Target, a DUF4783 domain-containing protein from a Sphingomonadales bacterium: MGVGSALFLSMLVLASYACDATVANTKLISSKSQGSTHGLSLIVRPDDRNDTPDFDKIVKLIRGMRADALLRHAGPRLEVVLGERESTCTNRAAYAMMRNFFEKHPIRNFKVLHQGGGQAAYLMGLYKDQVGETFKVRIFFGVHEGKWEITRLVFR

Starting design, a 68-residue minibinder: MTKEELKLYKEFFKENLLYFLKSGLDEPAKEYIESPENFFKSGKSKDLSKEEVDKIVAEIYKEAIAEL

Predicted starting complex, target first:
Amino acid sequence: MGVGSALFLSMLVLASYACDATVANTKLISSKSQGSTHGLSLIVRPDDRNDTPDFDKIVKLIRGMRADALLRHAGPRLEVVLGERESTCTNRAAYAMMRNFFEKHPIRNFKVLHQGGGQAAYLMGLYKDQVGETFKVRIFFGVHEGKWEITRLVFR
Amino acid sequence: MTKEELKLYKEFFKENLLYFLKSGLDEPAKEYIESPENFFKSGKSKDLSKEEVDKIVAEIYKEAIAEL
């Protein structure tokens, strides 16, 4: 009778539910983001003419295992999925998680499979570590204040 | 494109579609289903006809809905 097993399952379920509730309450994320983007986004001139993220830069940072620089391309909060666990994290927590991932799984190769998207951009590839373990990588981007930011990191 | 590569691209497409559907991102999900060639073409799937891609997407959509 594992006293810890029941508690951990309960906490996992609660965490997943809290994540969903937070999304419903956060900015807005509520559908408002959609409407606001359509109606009021007469974009103040940002620095950039690109309608896509700088995918080559992101790929370089992954290949260099640069967790610090990678997370500078993310907002204050983002979703992180490592293996089976999905969480909404502060940037600082996401950095720690990604640094630990790169330490546990030093890169051997990262193969880009696809870059694209319309209203939401994304990057997909295969991360292979030094012992041959492969992770499917998906990185999602959104525009915030005229800049592309990482909104979701998936390594599984 | 090899069969292994196609299987991998189908898995990625399904996982992205599930993410959009579960997140209530209906506009990205719709765009994804209606313009799948942007995904499969970029993945060197240009050997597939539009009809073949539409069939694959319909199957993946059916699978995704069943997992919701």

The site is a face of target strands carrying Leu113, His114, Tyr122, Met124, Leu126, Lys136, Arg138, Phe140 and Arg152, beside a loop that includes Gly118, Gln119 and Ala120. The binder's first helix lies across these strands, while its second and third helices reach the target's Tyr122 and His114. Every structure and binding outcome here is a computer prediction, not a measurement.

## Candidate 1

Problem: Assess whether E15L damages binding to the target.

Solution: It doesn't; predicted binding improves. In the binder's first helix, Glu15 forms salt bridges with the target's Lys136 and Arg138, plus a backbone hydrogen bond to Arg138. Leu15 instead rests against Arg138, and binder Glu11 now packs against Lys136. Exposed salt bridges compete with water, so covering arginine's greasy stem may be worth more. E15L enters the working design.

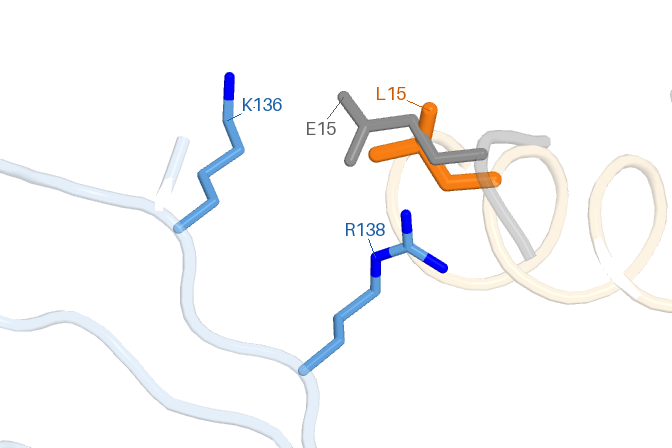
E15L beside Lys136 and Arg138, with the old side chain gray, the new one orange and target residues blue. In every panel, a dashed line is a polar contact in that particular model; the text goes by what most predictions agree on, which may be fewer bonds.

## Candidate 2

Problem: Describe the binding consequence of N16R with Y32I.

Solution: Decline, predicted to be steep, with no reliable pose. Binder Asn16 hydrogen-bonds to the target's Arg138 and touches Phe140, while Tyr32, in the second helix, leans on target Tyr122. Arginine may repel Arg138, and isoleucine removes an aromatic ring. Either could be responsible.

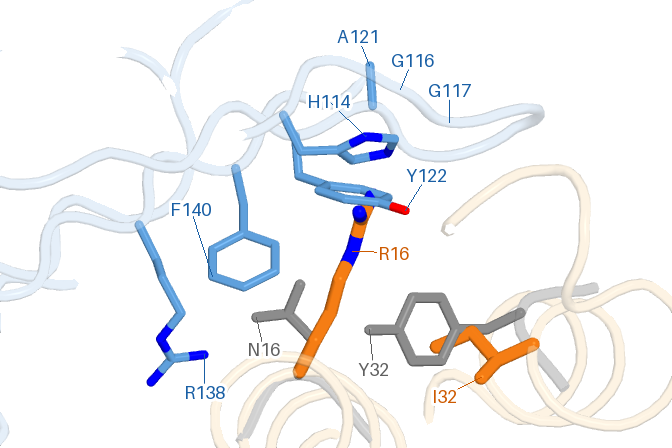
N16R and Y32I overlaid on the earlier pose, near target Tyr122, Arg138 and Phe140.

## Candidate 3

Problem: Is F12W an upgrade over the working design?

Solution: No, it is a large predicted downgrade, and the model cannot place the binder with confidence. Phe12 of the first helix nestles among the target's Leu113, Met124, Leu126, Lys136 and Arg138. Tryptophan's double ring is probably too big for so enclosed a spot.

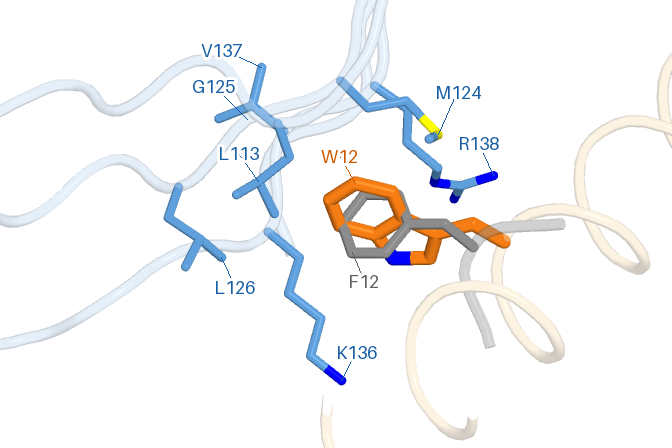
F12W among target Leu113, Met124, Leu126, Lys136 and Arg138.

## Candidate 4

Problem: Where does the variant with F20Y and Y32H land relative to the working design?

Solution: Above it, in predicted binding. Binder Tyr20 keeps phenylalanine's contact with the target's Phe140, while His32 only grazes target Tyr122, which Tyr32 packed against. Binder Glu31 also loses its packing and hydrogen bond with target Gln119. These contacts do not explain the gain, and neither mutation can claim it alone. Both are carried forward.

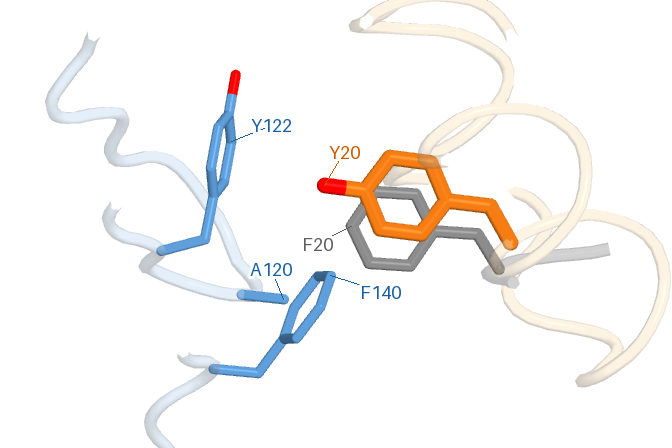
F20Y near target Ala120, Tyr122 and Phe140.

## Candidate 5

Problem: Imagine a binder that differs from the working design only by K22R. How would its affinity compare?

Solution: Predicted affinity is much lower, and no dependable pose emerges. Lys22, in the binder's first helix, has no lasting contact with the target, and arginine keeps its charge. The contacts leave this result unexplained.

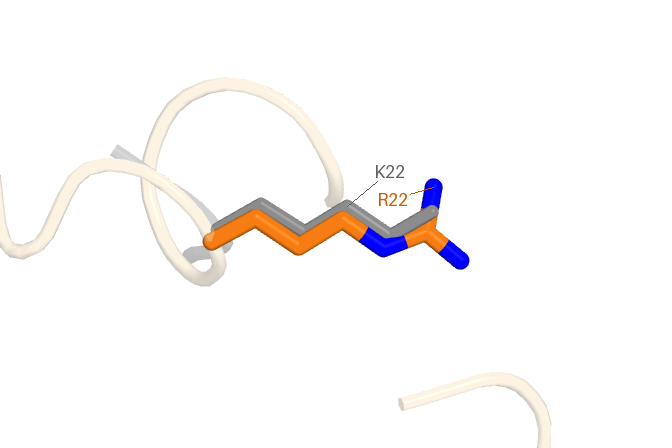
K22R overlaid on the earlier pose, with no target residue close enough to draw.

## Candidate 6

Problem: Gain, loss or no change from Y19S?

Solution: A large predicted loss, with the binder's placement uncertain. Tyr19 of the first helix lies against the target's Phe140 and Arg152, both good partners for an aromatic ring. Serine keeps a hydroxyl but is probably too short to reach either.

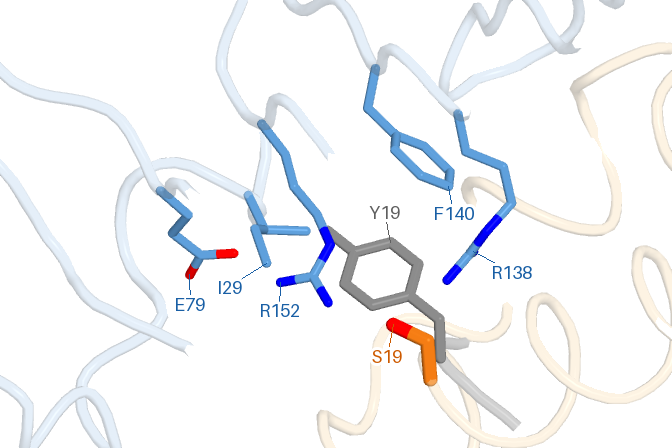
Y19S overlaid on the earlier pose, near target Arg138, Phe140 and Arg152.

## Candidate 7

Problem: Assess whether L8N with Y19L damages binding.

Solution: It does; predicted binding suffers badly, leaving no trustworthy pose. Binder Leu8 sits against the target's Leu113 and Leu126, a greasy patch ill suited to polar asparagine. Leucine at binder position 19 lacks the flat ring that meets target Phe140 and Arg152. This fits the serine result, though the pair's effects cannot be separated.

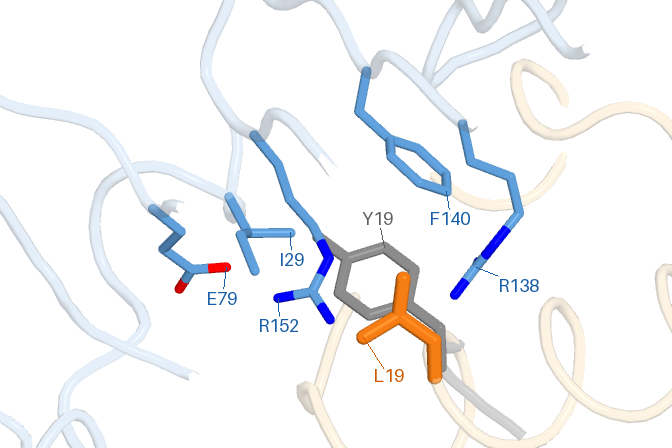
Y19L overlaid on the earlier pose, near target Arg138, Phe140 and Arg152.

## Candidate 8

Problem: What is the binding consequence of N16Q with P28Y?

Solution: Decline, and a sharp one in the prediction, with no settled pose. Binder Asn16 hydrogen-bonds to the target's Arg138, and glutamine's extra carbon may misplace the amide. Pro28, in the second helix, just brushes target Gln119, where a bulky tyrosine might crowd the loop. Neither mutation is isolated.

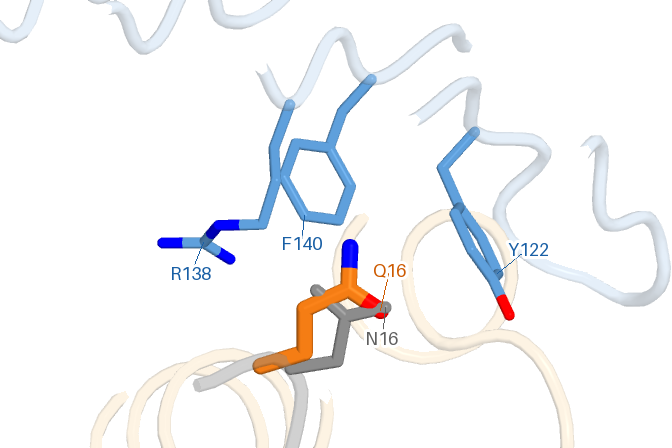
N16Q overlaid on the earlier pose, near target Tyr122, Arg138 and Phe140.

## Candidate 9

Problem: Is H32V an upgrade over the working design?

Solution: No, it is predicted to be a major downgrade, without a credible pose. Binder His32 makes only slight contact with the target's Tyr122, so lost contact seems insufficient as a cause. Valine, like the earlier isoleucine, lacks a ring and branches close to the backbone, which may unsettle the second helix.

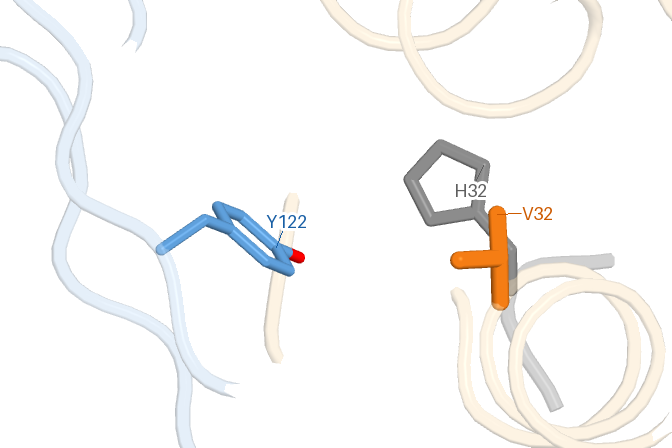
H32V beside target Tyr122.

## Candidate 10

Problem: Where does the variant with L25Q and E27K land relative to the working design?

Solution: On par, by prediction. Binder position 25, in a loop, makes no persistent target contact as leucine or glutamine. In the second helix, Glu27 skims the target's Gln119, while Lys27 holds no regular contact here. A level result can mean two neutral mutations or two that cancel. The working design stays as it is.

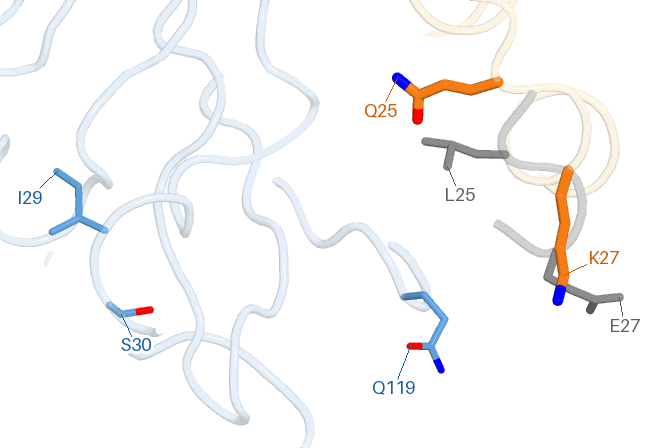
L25Q and E27K with target Ile29, Ser30 and Gln119.

## Candidate 11

Problem: Imagine the working design with H32W as its only change. How would affinity compare?

Solution: Predicted affinity is roughly unchanged. Where binder His32 grazes the target's Tyr122, Trp32 packs against both Tyr122 and Met124. The pose shifts: binder Asn16 gains contact with Met124, but binder Tyr9 loses it, and Leu15 leaves target Arg138. The gains and losses seem to offset, and His32 stays.

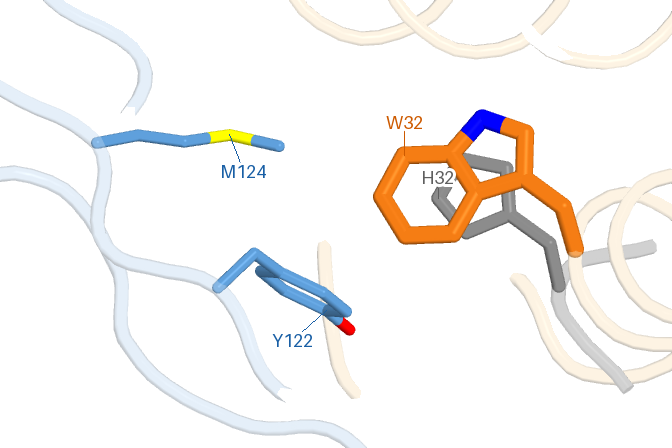
H32W beside target Tyr122 and Met124.

## Candidate 12

Problem: Gain, loss or no change from Y20E?

Solution: A heavy predicted loss, with no convincing pose. Binder Tyr20 rests on the target's Phe140, as the original phenylalanine does. Glutamate removes the ring and puts a charge against a nonpolar surface, which probably explains the drop.

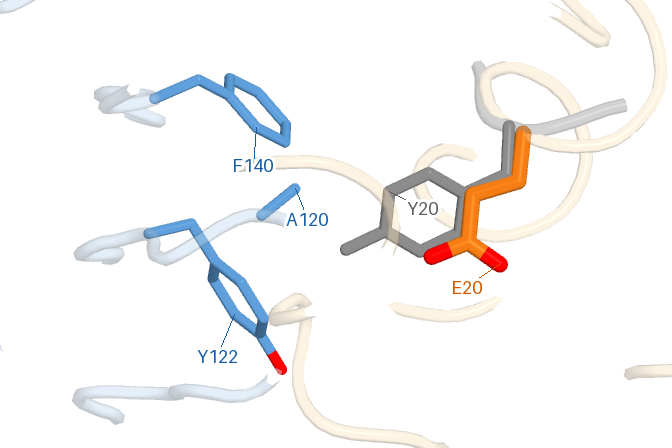
Y20E overlaid on the earlier pose, near target Ala120, Tyr122 and Phe140.

## Candidate 13

Problem: Assess whether E31D damages binding.

Solution: It does; predicted binding falls sharply and the pose becomes uncertain. Glu31, in the binder's second helix, lightly touches the target's Gly118 and Gln119. Aspartate keeps the charge but has less reach and favors helices less. Either might matter, though such faint contacts hardly explain so large a fall.

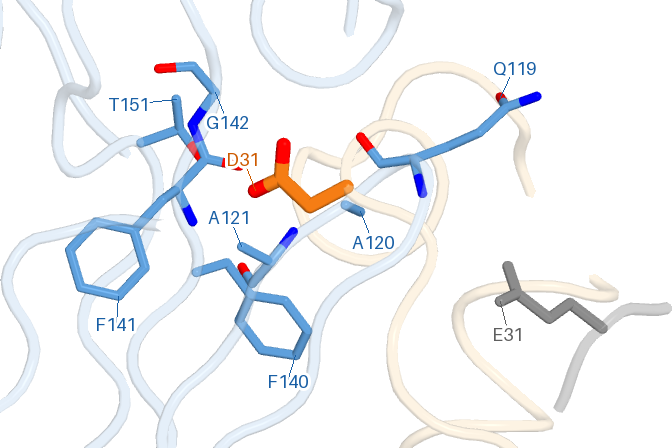
E31D overlaid on the earlier pose, near target Gln119, Ala120 and Phe140.

## Candidate 14

Problem: Describe the binding consequence of S42K.

Solution: Decline, computed to be severe, with no reliable placement. Ser42, in the binder's third helix, packs against the target's His114 and hydrogen-bonds to it. A long, charged lysine probably cannot reproduce that close fit.

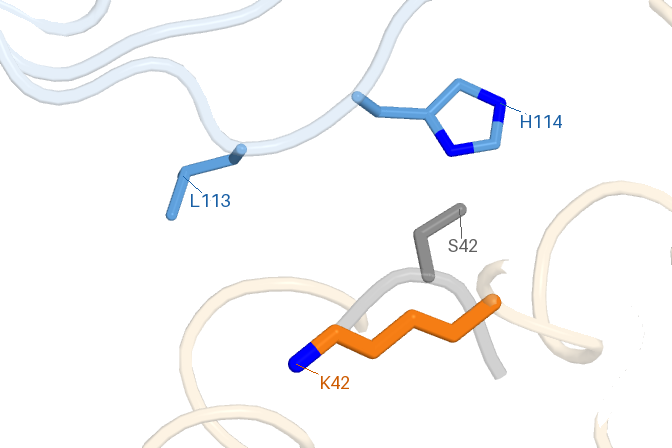
S42K near target Leu113 and His114.

## Candidate 15

Problem: Is T2S with E34K an upgrade over the working design?

Solution: No, it is a sideways move in predicted binding. Binder position 2, near the chain's start, and position 34, in the second helix, form no stable target contact before or after. That may be why even a charge reversal passes unnoticed. Neither mutation is kept.

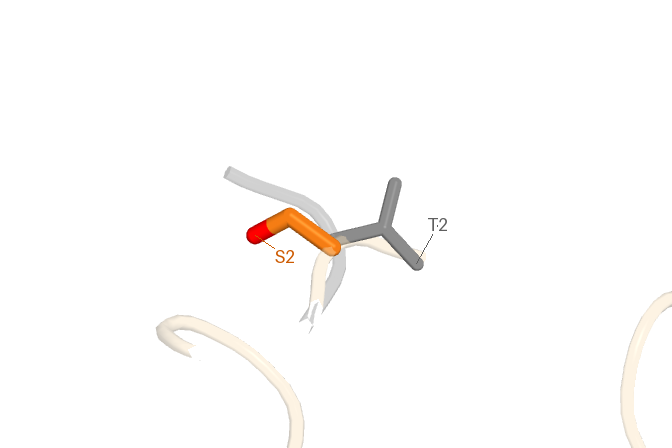
T2S, with the old binder overlaid on the new pose and no target residue close enough to draw.

## Candidate 16

Problem: Where does E27K alone land relative to the working design?

Solution: Far above it, by prediction. Binder Lys27 packs against the target's Gln119, which Glu27 only skims. Nearby, binder Tyr20 gains contact with target Ala120, Pro28 with Gln119, and Glu31 with Gly118. Lysine's long chain seems to help seat the second helix against this loop. Candidate 10 differs only by L25Q, so that mutation apparently cancels the benefit, perhaps because Leu25 supports the binder's own fold. E27K joins the working design.

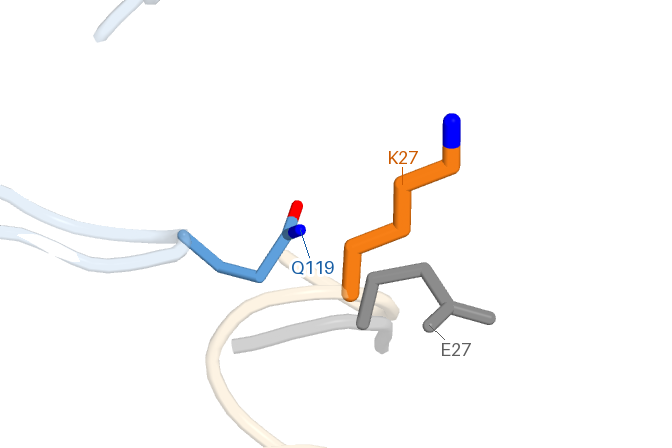
E27K beside target Gln119.

## Candidate 17

Problem: Imagine adding only E4K and E37A to the working design. How would affinity compare?

Solution: Predicted affinity is far lower. Neither binder position, in the first and third helices respectively, holds a target contact before or after, yet the pose shifts. Binder Phe13 gains target Met124, and His32 packs against target Ala120 and hydrogen-bonds to its backbone. Meanwhile binder Tyr9 loses Met124, and Lys27 and Pro28 lose target Gln119. Losing that loop contact may be the cost, but why these mutations move the binder is unclear.

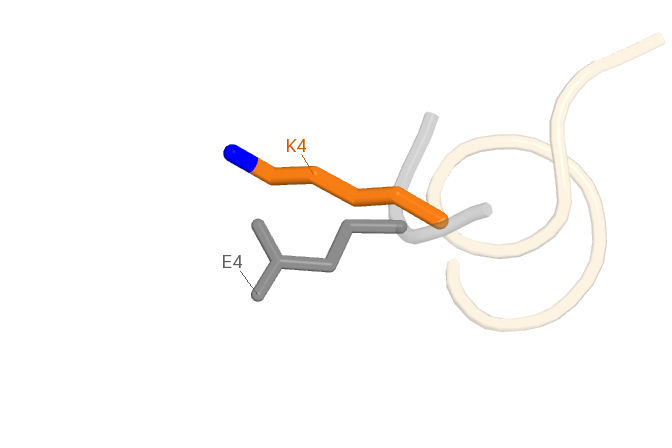
E4K, with no target residue close enough to draw.

## Candidate 18

Problem: Gain, loss or no change from P28Q?

Solution: A large predicted loss. Binder Pro28 fits against the target's Gln119 and Ala120, whereas Gln28 merely brushes Ala120. Binder Tyr20 also loses Ala120, and Lys27 loses Gln119. Proline's compact, rigid ring probably shapes this end of the helix to meet the loop, consistent with the poor showing of the pair containing P28Y.

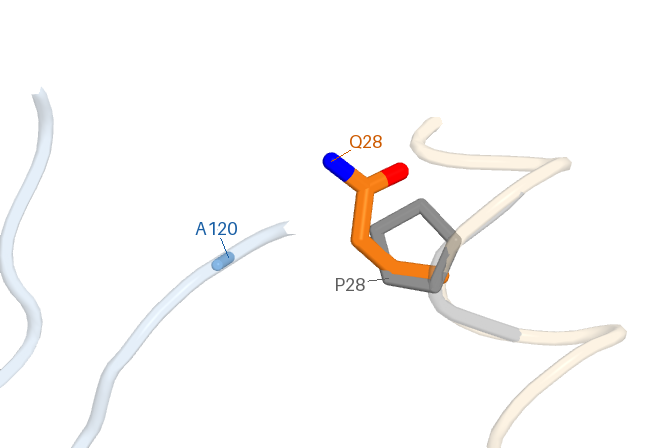
P28Q beside target Ala120, with the old binder overlaid on the new pose.

## What the target wants

The best design is candidate 16, carrying E15L, F20Y, E27K and Y32H. It is predicted to bind far better than the start, and its interface is modelled with confidence.

Final sequence: MTKEELKLYKEFFKLNLLYYLKSGLDKPAKEHIESPENFFKSGKSKDLSKEEVDKIVAEIYKEAIAEL

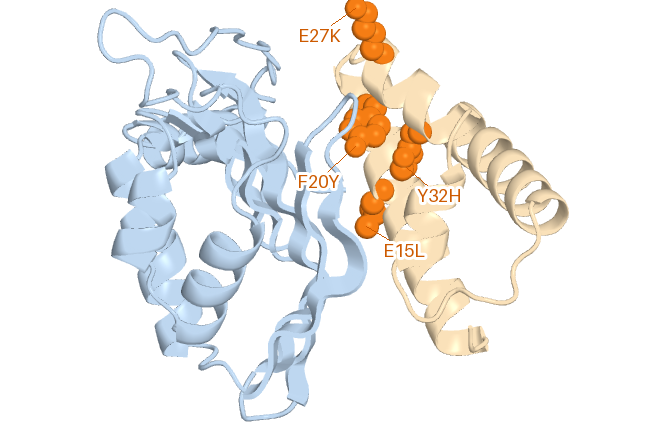
The final complex, with the target pale blue, the binder pale orange and side chains that differ from the start as orange spheres.

The predictions favor a first helix that covers the target's strands with nonpolar and aromatic side chains. Binder Leu8, Tyr9 and Phe12 cover the patch around target Leu113, with phenylalanine preferred to tryptophan at 12. Binder Glu11 pairs with target Lys136, while target Arg138 takes leucine at 15 and a hydrogen bond from Asn16, whose replacements appear only in pairs. Binder positions 19 and 20 do best with aromatic rings against target Phe140.

At the target's Gly118 to Ala120 loop, the predictions favor binder Lys27, Pro28 and Glu31, with Leu25 retained nearby. Binder position 32 accepts histidine or tryptophan near target Tyr122. In the third helix, Phe39, never varied, and the small Ser42 meet target His114.

The predictions argue against extra bulk at binder positions 12 and 42, removing rings at 19, 20, 28 or 32, and shortening Glu31. They also warn against assuming that positions without target contacts are free to change, since K22R and the pair E4K and E37A both cost heavily in modelled binding.